Mutational analysis of a minibinder against a bacterial MoaD/ThiS family protein

A methionine in the C-terminal tail, just ahead of the closing glycines, marks one edge of the site on this bacterial MoaD/ThiS family protein. Beside it lies a hydrophobic patch of strand residues, bordered by charged side chains. The starting design, a helical minibinder of 88 residues, meets this surface with helices 1 and 3.

Target sequence: MKVSVHAFANLRDYAPAGGGKFELALADGATVADLLTALRIPAAVEAVMLVNGRRADTATRLSSDDEVTLFPPMEGG

Starting design: QSEEEIKRELLEIFNTIIKQQEKRVKGDKKLRKKFAKFVKKAYRRLEKLIEKNPSDEELAMRFINRLIDAFERVFGGDDDAFEEFFAQ

Modelled complex:
Amino acid sequence: MKVSVHAFANLRDYAPAGGGKFELALADGATVADLLTALRIPAAVEAVMLVNGRRADTATRLSSDDEVTLFPPMEGG
Amino acid sequence: QSEEEIKRELLEIFNTIIKQQEKRVKGDKKLRKKFAKFVKKAYRRLEKLIEKNPSDEELAMRFINRLIDAFERVFGGDDDAFEEFFAQ
Repeated sequence: MKVSVHAFANLRDYAPAGGGKFELALADGATVADLLTALRIPAAVEAVMLVNGRRADTATRLSSDDEVTLFPPMEGG
Repeated sequence: QSEEEIKRELLEIFNTIIKQQEKRVKGDKKLRKKFAKFVKKAYRRLEKLIEKNPSDEELAMRFINRLIDAFERVFGGDDDAFEEFFAQ
């Protein structure tokens, strides 16, 4: 299955093309945790995760054509 | 690094979230009207907040997180959450 990903701020660093918006192929039945692993986003990186505009967590299951949004707290130094 | 880049990023996050919520209100004409009014006012509040606090990303992110929470409450059946968002 394929999902759309829109990553913002420092999470763009994990995007394959650098624009922050890309498609990602995942195994059928994949979760948000599987998505984070595929993007090599470390578990220590805090992120707000939305799936189709709904708050999600790492256990949230994904479906084909889901829209996943990732952004961190924008709290800097 | 620049305040312009920060502002652009924050508004892009807002717009992306709103586009996703538009899909959730599709098919409910009464909720779509409430949603449209909410979005217009929320956008003006966020834009003003950023203009008055151009380097304070934490403040804008708290606003955005409150926004997401208001949507979750509305979609959970609490129609008053949009109005309560502005009442503080």

All structures and binding outcomes here are in silico predictions, not measurements. Each step is compared with the parent sequence, the leading design at that point. Residues belong to the binder unless assigned to the target.

Step 1. E9→D + M61→V alters both helices. In helix 1, E9 pairs with target R12 and hydrogen-bonds to the target A9 backbone; in helix 3, M61 rests against target F71 and M74. The pair is predicted to be tolerated, leaving the parent sequence unchanged. D9 keeps the salt bridge without the hydrogen bond, and V61 only grazes the target's tail.

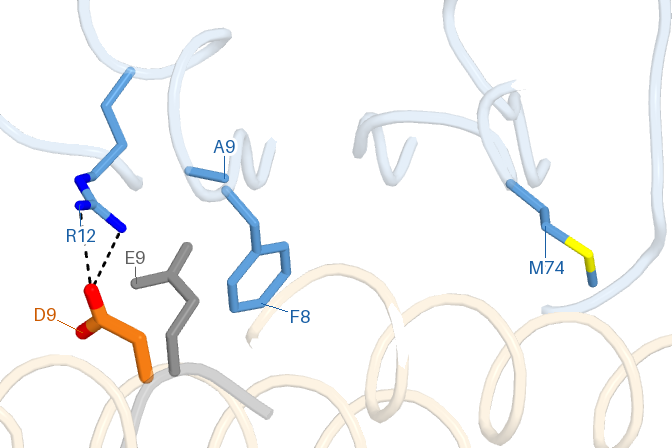
E9→D near target F8, A9, R12 and M74, with the old side chain gray, the new one orange and target residues blue. Here and below, any dashes link polar atoms that lie close in one sampled model; some don't hold up in repeat predictions, and the text doesn't count them.

Step 2. N65→L replaces a helix 3 residue that hydrogen-bonds to target R55. The predicted effect is neutral, and the mutation is not kept. Leucine lies against target V48 and F71, so hydrophobic contact probably offsets the lost polar bond.

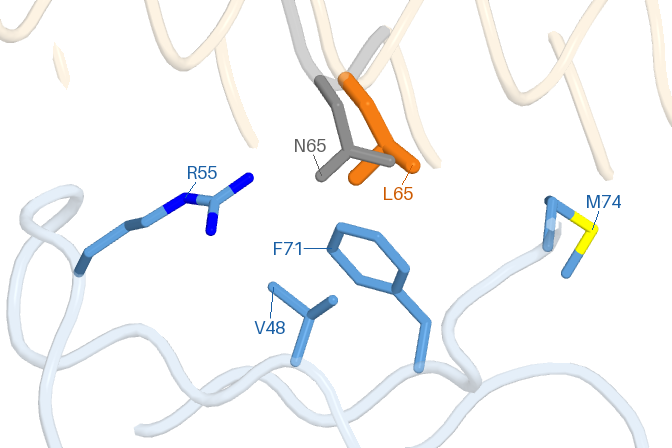
N65→L with target V48, R55, F71 and M74.

Step 3. Q21→N shortens a helix 1 amide bonded to the backbone of target G53. Predicted binding hardly moves, and Q21 stays. Asparagine makes the same bond, while Q20 takes over from R24 in bonding to that glycine, an apparently even exchange.

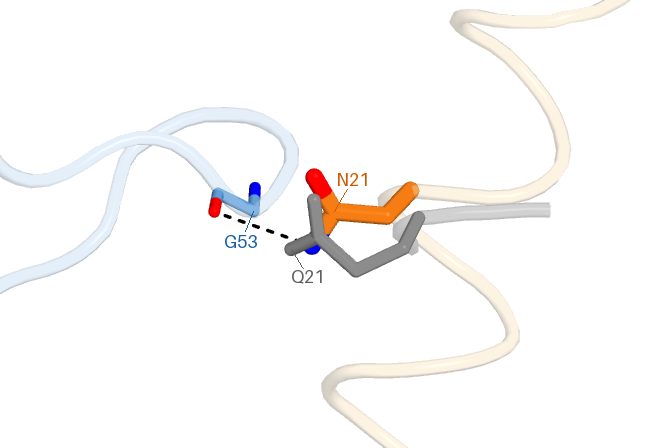
Q21→N beside target G53.

Step 4. E9→K + E12→K + M61→L changes the partner of target R12, a helix 1 glutamate touching target F8, and the methionine against target F71 and M74. The combination is predicted to be damaging and is dropped. No reliable binding arrangement emerges. Repulsion between the lysines and target R12 is plausible, although the mutations cannot be separated.

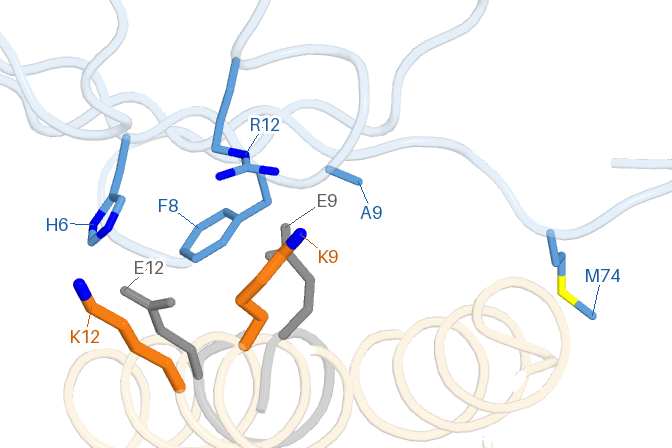
E9→K and E12→K with target H6, F8, A9, R12 and M74.

Step 5. In Q20→R + R24→M + E58→A, the first two positions, in helix 1, originally hydrogen-bond to target T69 and G53 respectively, while E58 in helix 3 lies against target E75. The predicted effect is negative, so the parent sequence stands. The variant cannot be placed with confidence; disruption of helix 1's polar contacts is one possible cause.

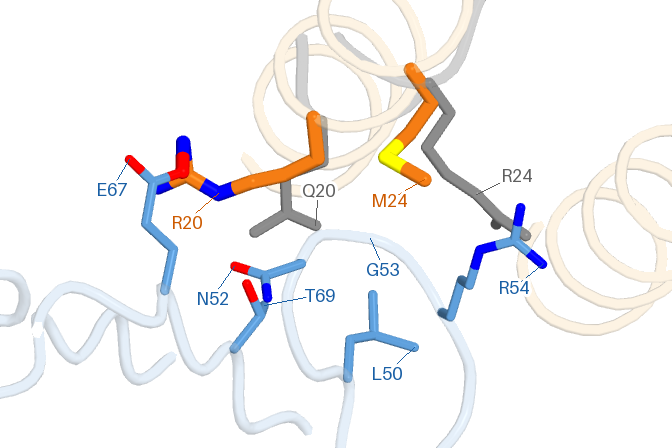
Q20→R and R24→M with target L50, N52, G53, R54, E67 and T69.

Step 6. E58→D shortens the acid beside the like-charged target E75. The mutation is predicted to be tolerated but is not adopted. Aspartate touches target M74 and E75 with less apparent repulsion, while R24 loses its bond to target G53, and these shifts may cancel.

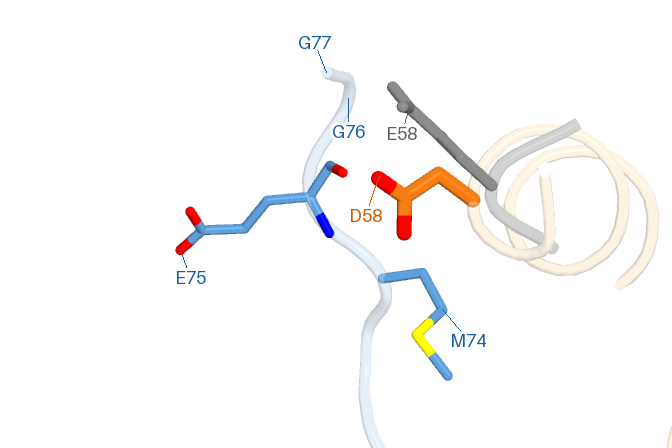
E58→D beside target M74, E75, G76 and G77.

Step 7. E57→G + M61→V + N65→L falls entirely in helix 3. E57 has no stable target contact, M61 meets target F71 and M74, and N65 bonds to target R55. Together the mutations are predicted to boost binding greatly, and this variant becomes the parent sequence. G57 brushes target M74, V61 nestles among target F71, P73 and M74, and L65 lies along target R55. E12 also gains a salt bridge to target R12. Helix 3 may now seat better against the tail, but V61 and L65 each appeared in neutral steps and G57 is untested alone, so the credit is collective.

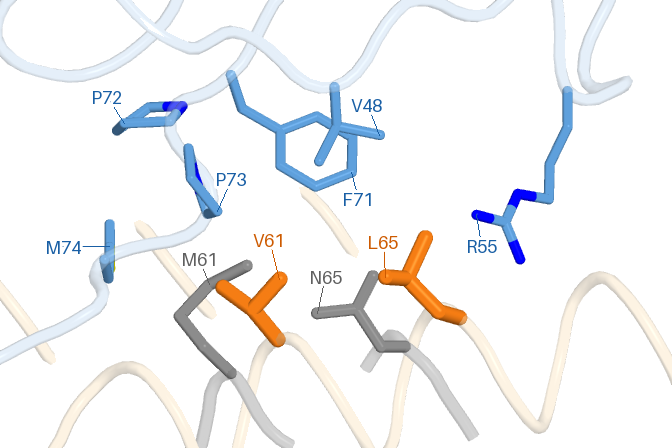
M61→V and N65→L with target V48, R55, F71, P72, P73 and M74.

Step 8. L65→V shortens the side chain lying along target R55. This is predicted to diminish binding, and leucine stays. Valine makes only glancing contact with target V48, R55 and F71, and the backbone hydrogen bond between E58 and target M74 disappears. Its shorter reach and lower helix propensity are likely reasons.

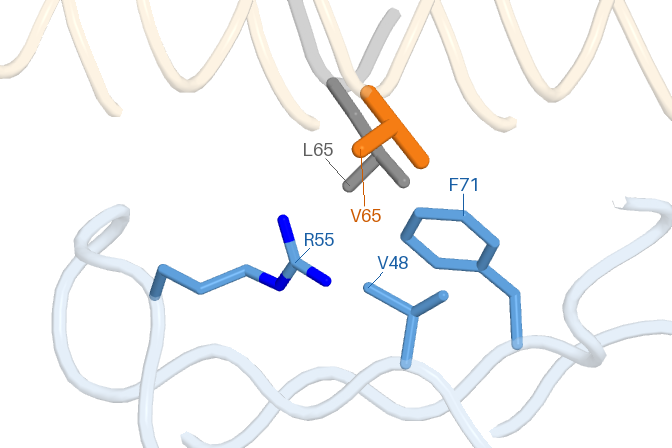
L65→V with target V48, R55 and F71.

Step 9. E12→D + I17→Y + E58→L replaces a contact with target F8 and R12, a helix 1 contact with target L50, and the acid beside target E75. The predicted effect is strongly negative, and the set is discarded. D12 loses the salt bridge, Y17 still meets target L50, and L58 touches target E75 without the backbone bond to M74. Q20 also loses its hold on target N52 and G53, suggesting that both helices are disturbed.

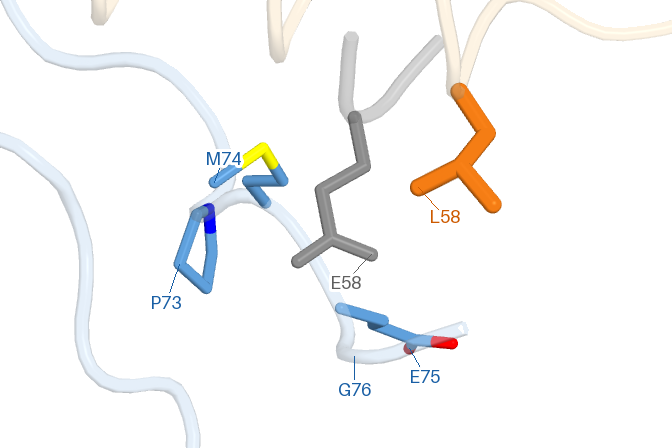
E58→L beside target P73, M74, E75 and G76.

Step 10. E58→G removes the side chain next to target E75, at a position whose backbone bonds to target M74. The mutation is predicted to be advantageous and enters the parent sequence. The backbone bond survives and R62 gains a salt bridge to target E75, although E12 loses its own to target R12. Glycine probably both relieves repulsion and clears room for the tail, which the merely shorter aspartate may not do.

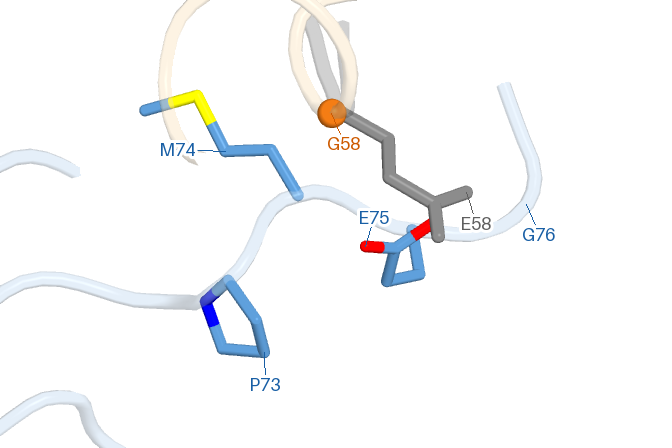
E58→G beside target P73, M74, E75 and G76.

Step 11. G58→A + V61→I enlarges the residue bonded to target M74 and the one among target F71, P73 and M74. Binding is predicted to diminish, so neither is kept. A58 touches target E75 but lacks the backbone bond, I61 keeps valine's partners, and Q20 loses contact with target E67. The added bulk may crowd the tail.

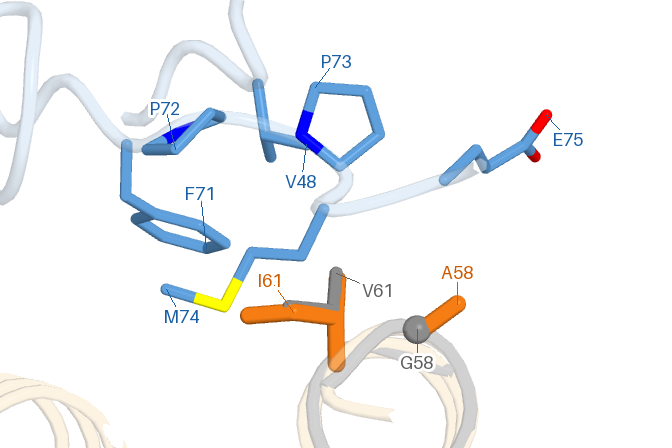
G58→A and V61→I with target V48, F71, P72, P73, M74 and E75.

Step 12. I13→K + I64→F + E72→Q involves a helix 1 contact with target F8 and F71, and helix 3 residues that skim target F71 and pair with target R54, respectively. The set is predicted to be severely damaging and is rejected. The complex has no dependable geometry. A charge against aromatic rings, extra bulk and a forfeited salt bridge could each contribute.

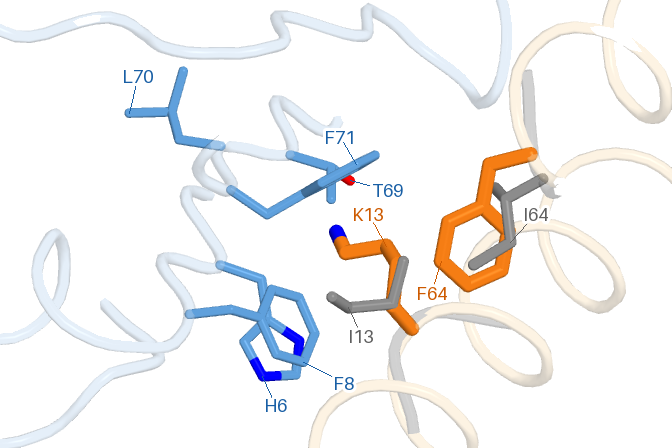
I13→K and I64→F laid onto the parent sequence's pose, with target H6, F8, T69, L70 and F71.

Step 13. I17→T + D56→N + G58→A changes the contact with target L50, a loop residue with no lasting target contact, and the glycine bonded to target M74. The predicted effect is neutral, and the parent sequence remains. T17 only skims target L50 and G53, N56 stays clear, and A58 again lacks the backbone bond. Alanine can thus be accommodated, which hints that I61 contributed to the decline in step 11.

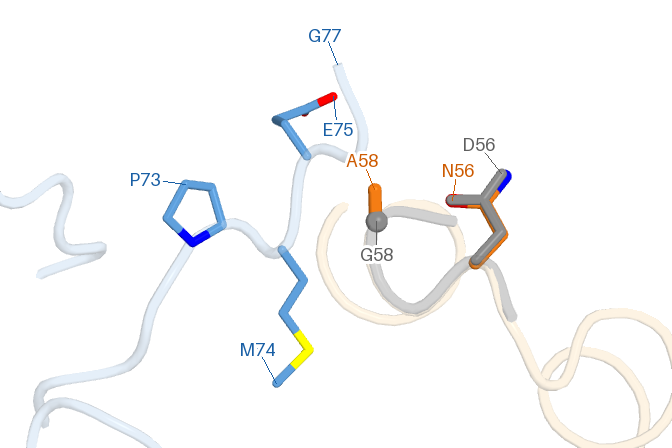
D56→N and G58→A with target P73, M74, E75 and G77.

Step 14. L10→F + I13→M + G58→M replaces two residues that engage target M74, from helices 1 and 3, and the isoleucine against target F8 and F71. These mutations are predicted to diminish binding sharply and are set aside. M13 keeps its partners, but F10 and M58 no longer hold target M74, and V61 loses target F71 and M74. Larger side chains seem to displace the tail.

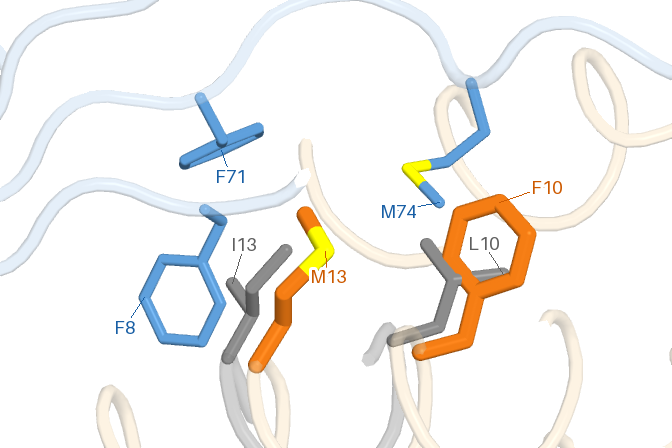
L10→F and I13→M with target F8, F71 and M74.

Step 15. R24→K + V61→F + I68→V alters the residue beside target R54, the valine among target F71, P73 and M74, and a helix 3 contact with target L50. The predicted effect is strongly negative, and none is retained. K24 bonds to the target N52 backbone, F61 reaches target V48 and V68 adds target R55, yet Q20 loses target E67 and E72 its salt bridge to target R54. The phenyl ring may shift the binder, though it is not tested alone.

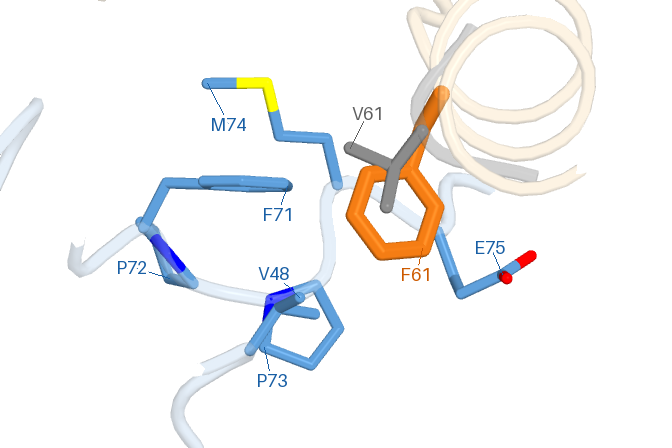
V61→F with target V48, F71, P72, P73, M74 and E75.

Step 16. Q21→R replaces the amide bonded to the target G53 backbone. It is predicted to be highly damaging, so glutamine stays. Arginine keeps that bond but brings positive charge close to target R54, and Q20 loses its bond to target E67. Repulsion is the likely cause, since uncharged asparagine was tolerated here.

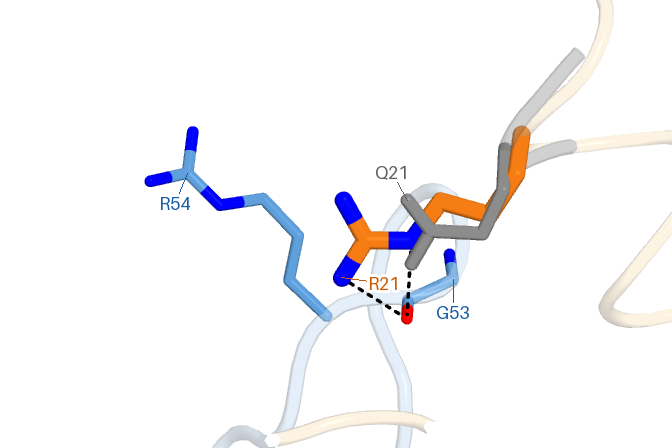
Q21→R beside target G53 and R54.

Step 17. E9→D + V74→A shortens the partner of target A9 and R12, along with a helix 3 residue that has no persistent target contact. The predicted effect is positive, and both are carried forward. D9 keeps the hydrogen bond and salt bridge, while A74 remains off the interface. The contacts do not explain the gain, and neither mutation is isolated.

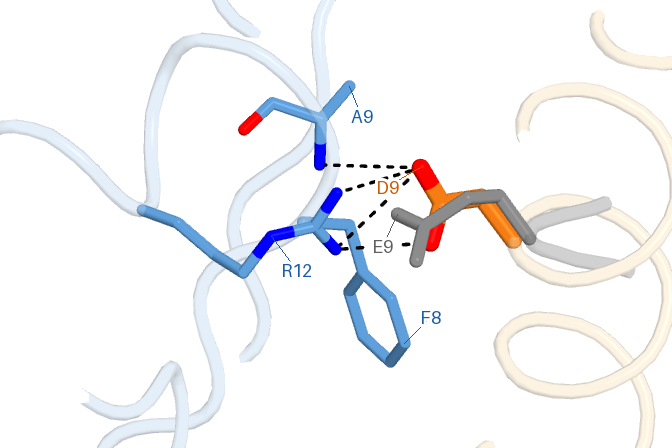
E9→D with target F8, A9 and R12.

The step 17 variant is the best overall, predicted to bind far better than the starting design, with a confidently modelled interface. It carries E9→D + E57→G + E58→G + M61→V + N65→L + V74→A.

Final design: QSEEEIKRDLLEIFNTIIKQQEKRVKGDKKLRKKFAKFVKKAYRRLEKLIEKNPSDGGLAVRFILRLIDAFERAFGGDDDAFEEFFAQ

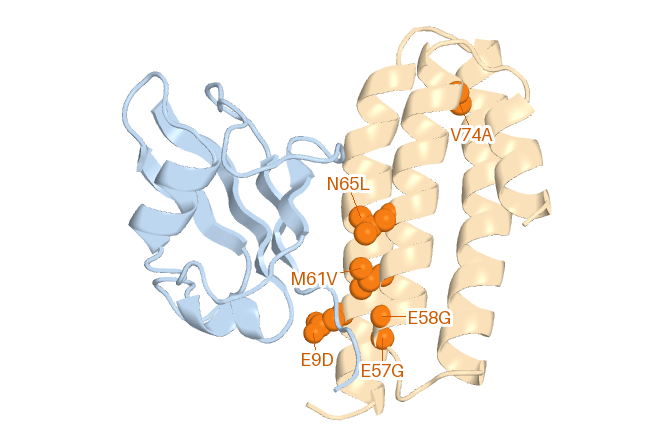
The final complex, with the target pale blue, the binder pale orange and side chains that differ from the start as orange spheres.

For this target, the predictions favor aliphatic side chains of moderate size over the hydrophobic patch: I13 against target F8 and F71, I17 and I68 against target L50, and L10 against target M74. Near the tail they favor compact residues, with glycine at 58 and valine at 61 in a background containing G57. Leucine is preferred to valine at 65, along target R55.

Around the rim, the favored designs match the target's charges. Acids at 9, 69 and 72 meet target R12, R55 and R54, while K23 and R62 meet target E67 and E75. Neutral amides at 20 and 21 bond to the target G53 backbone. The predictions most clearly disfavor arginine at 21. On the weaker evidence of combined mutations, they also disfavor lysine at 9, 12 or 13 and bulky side chains at 10, 58 or 61.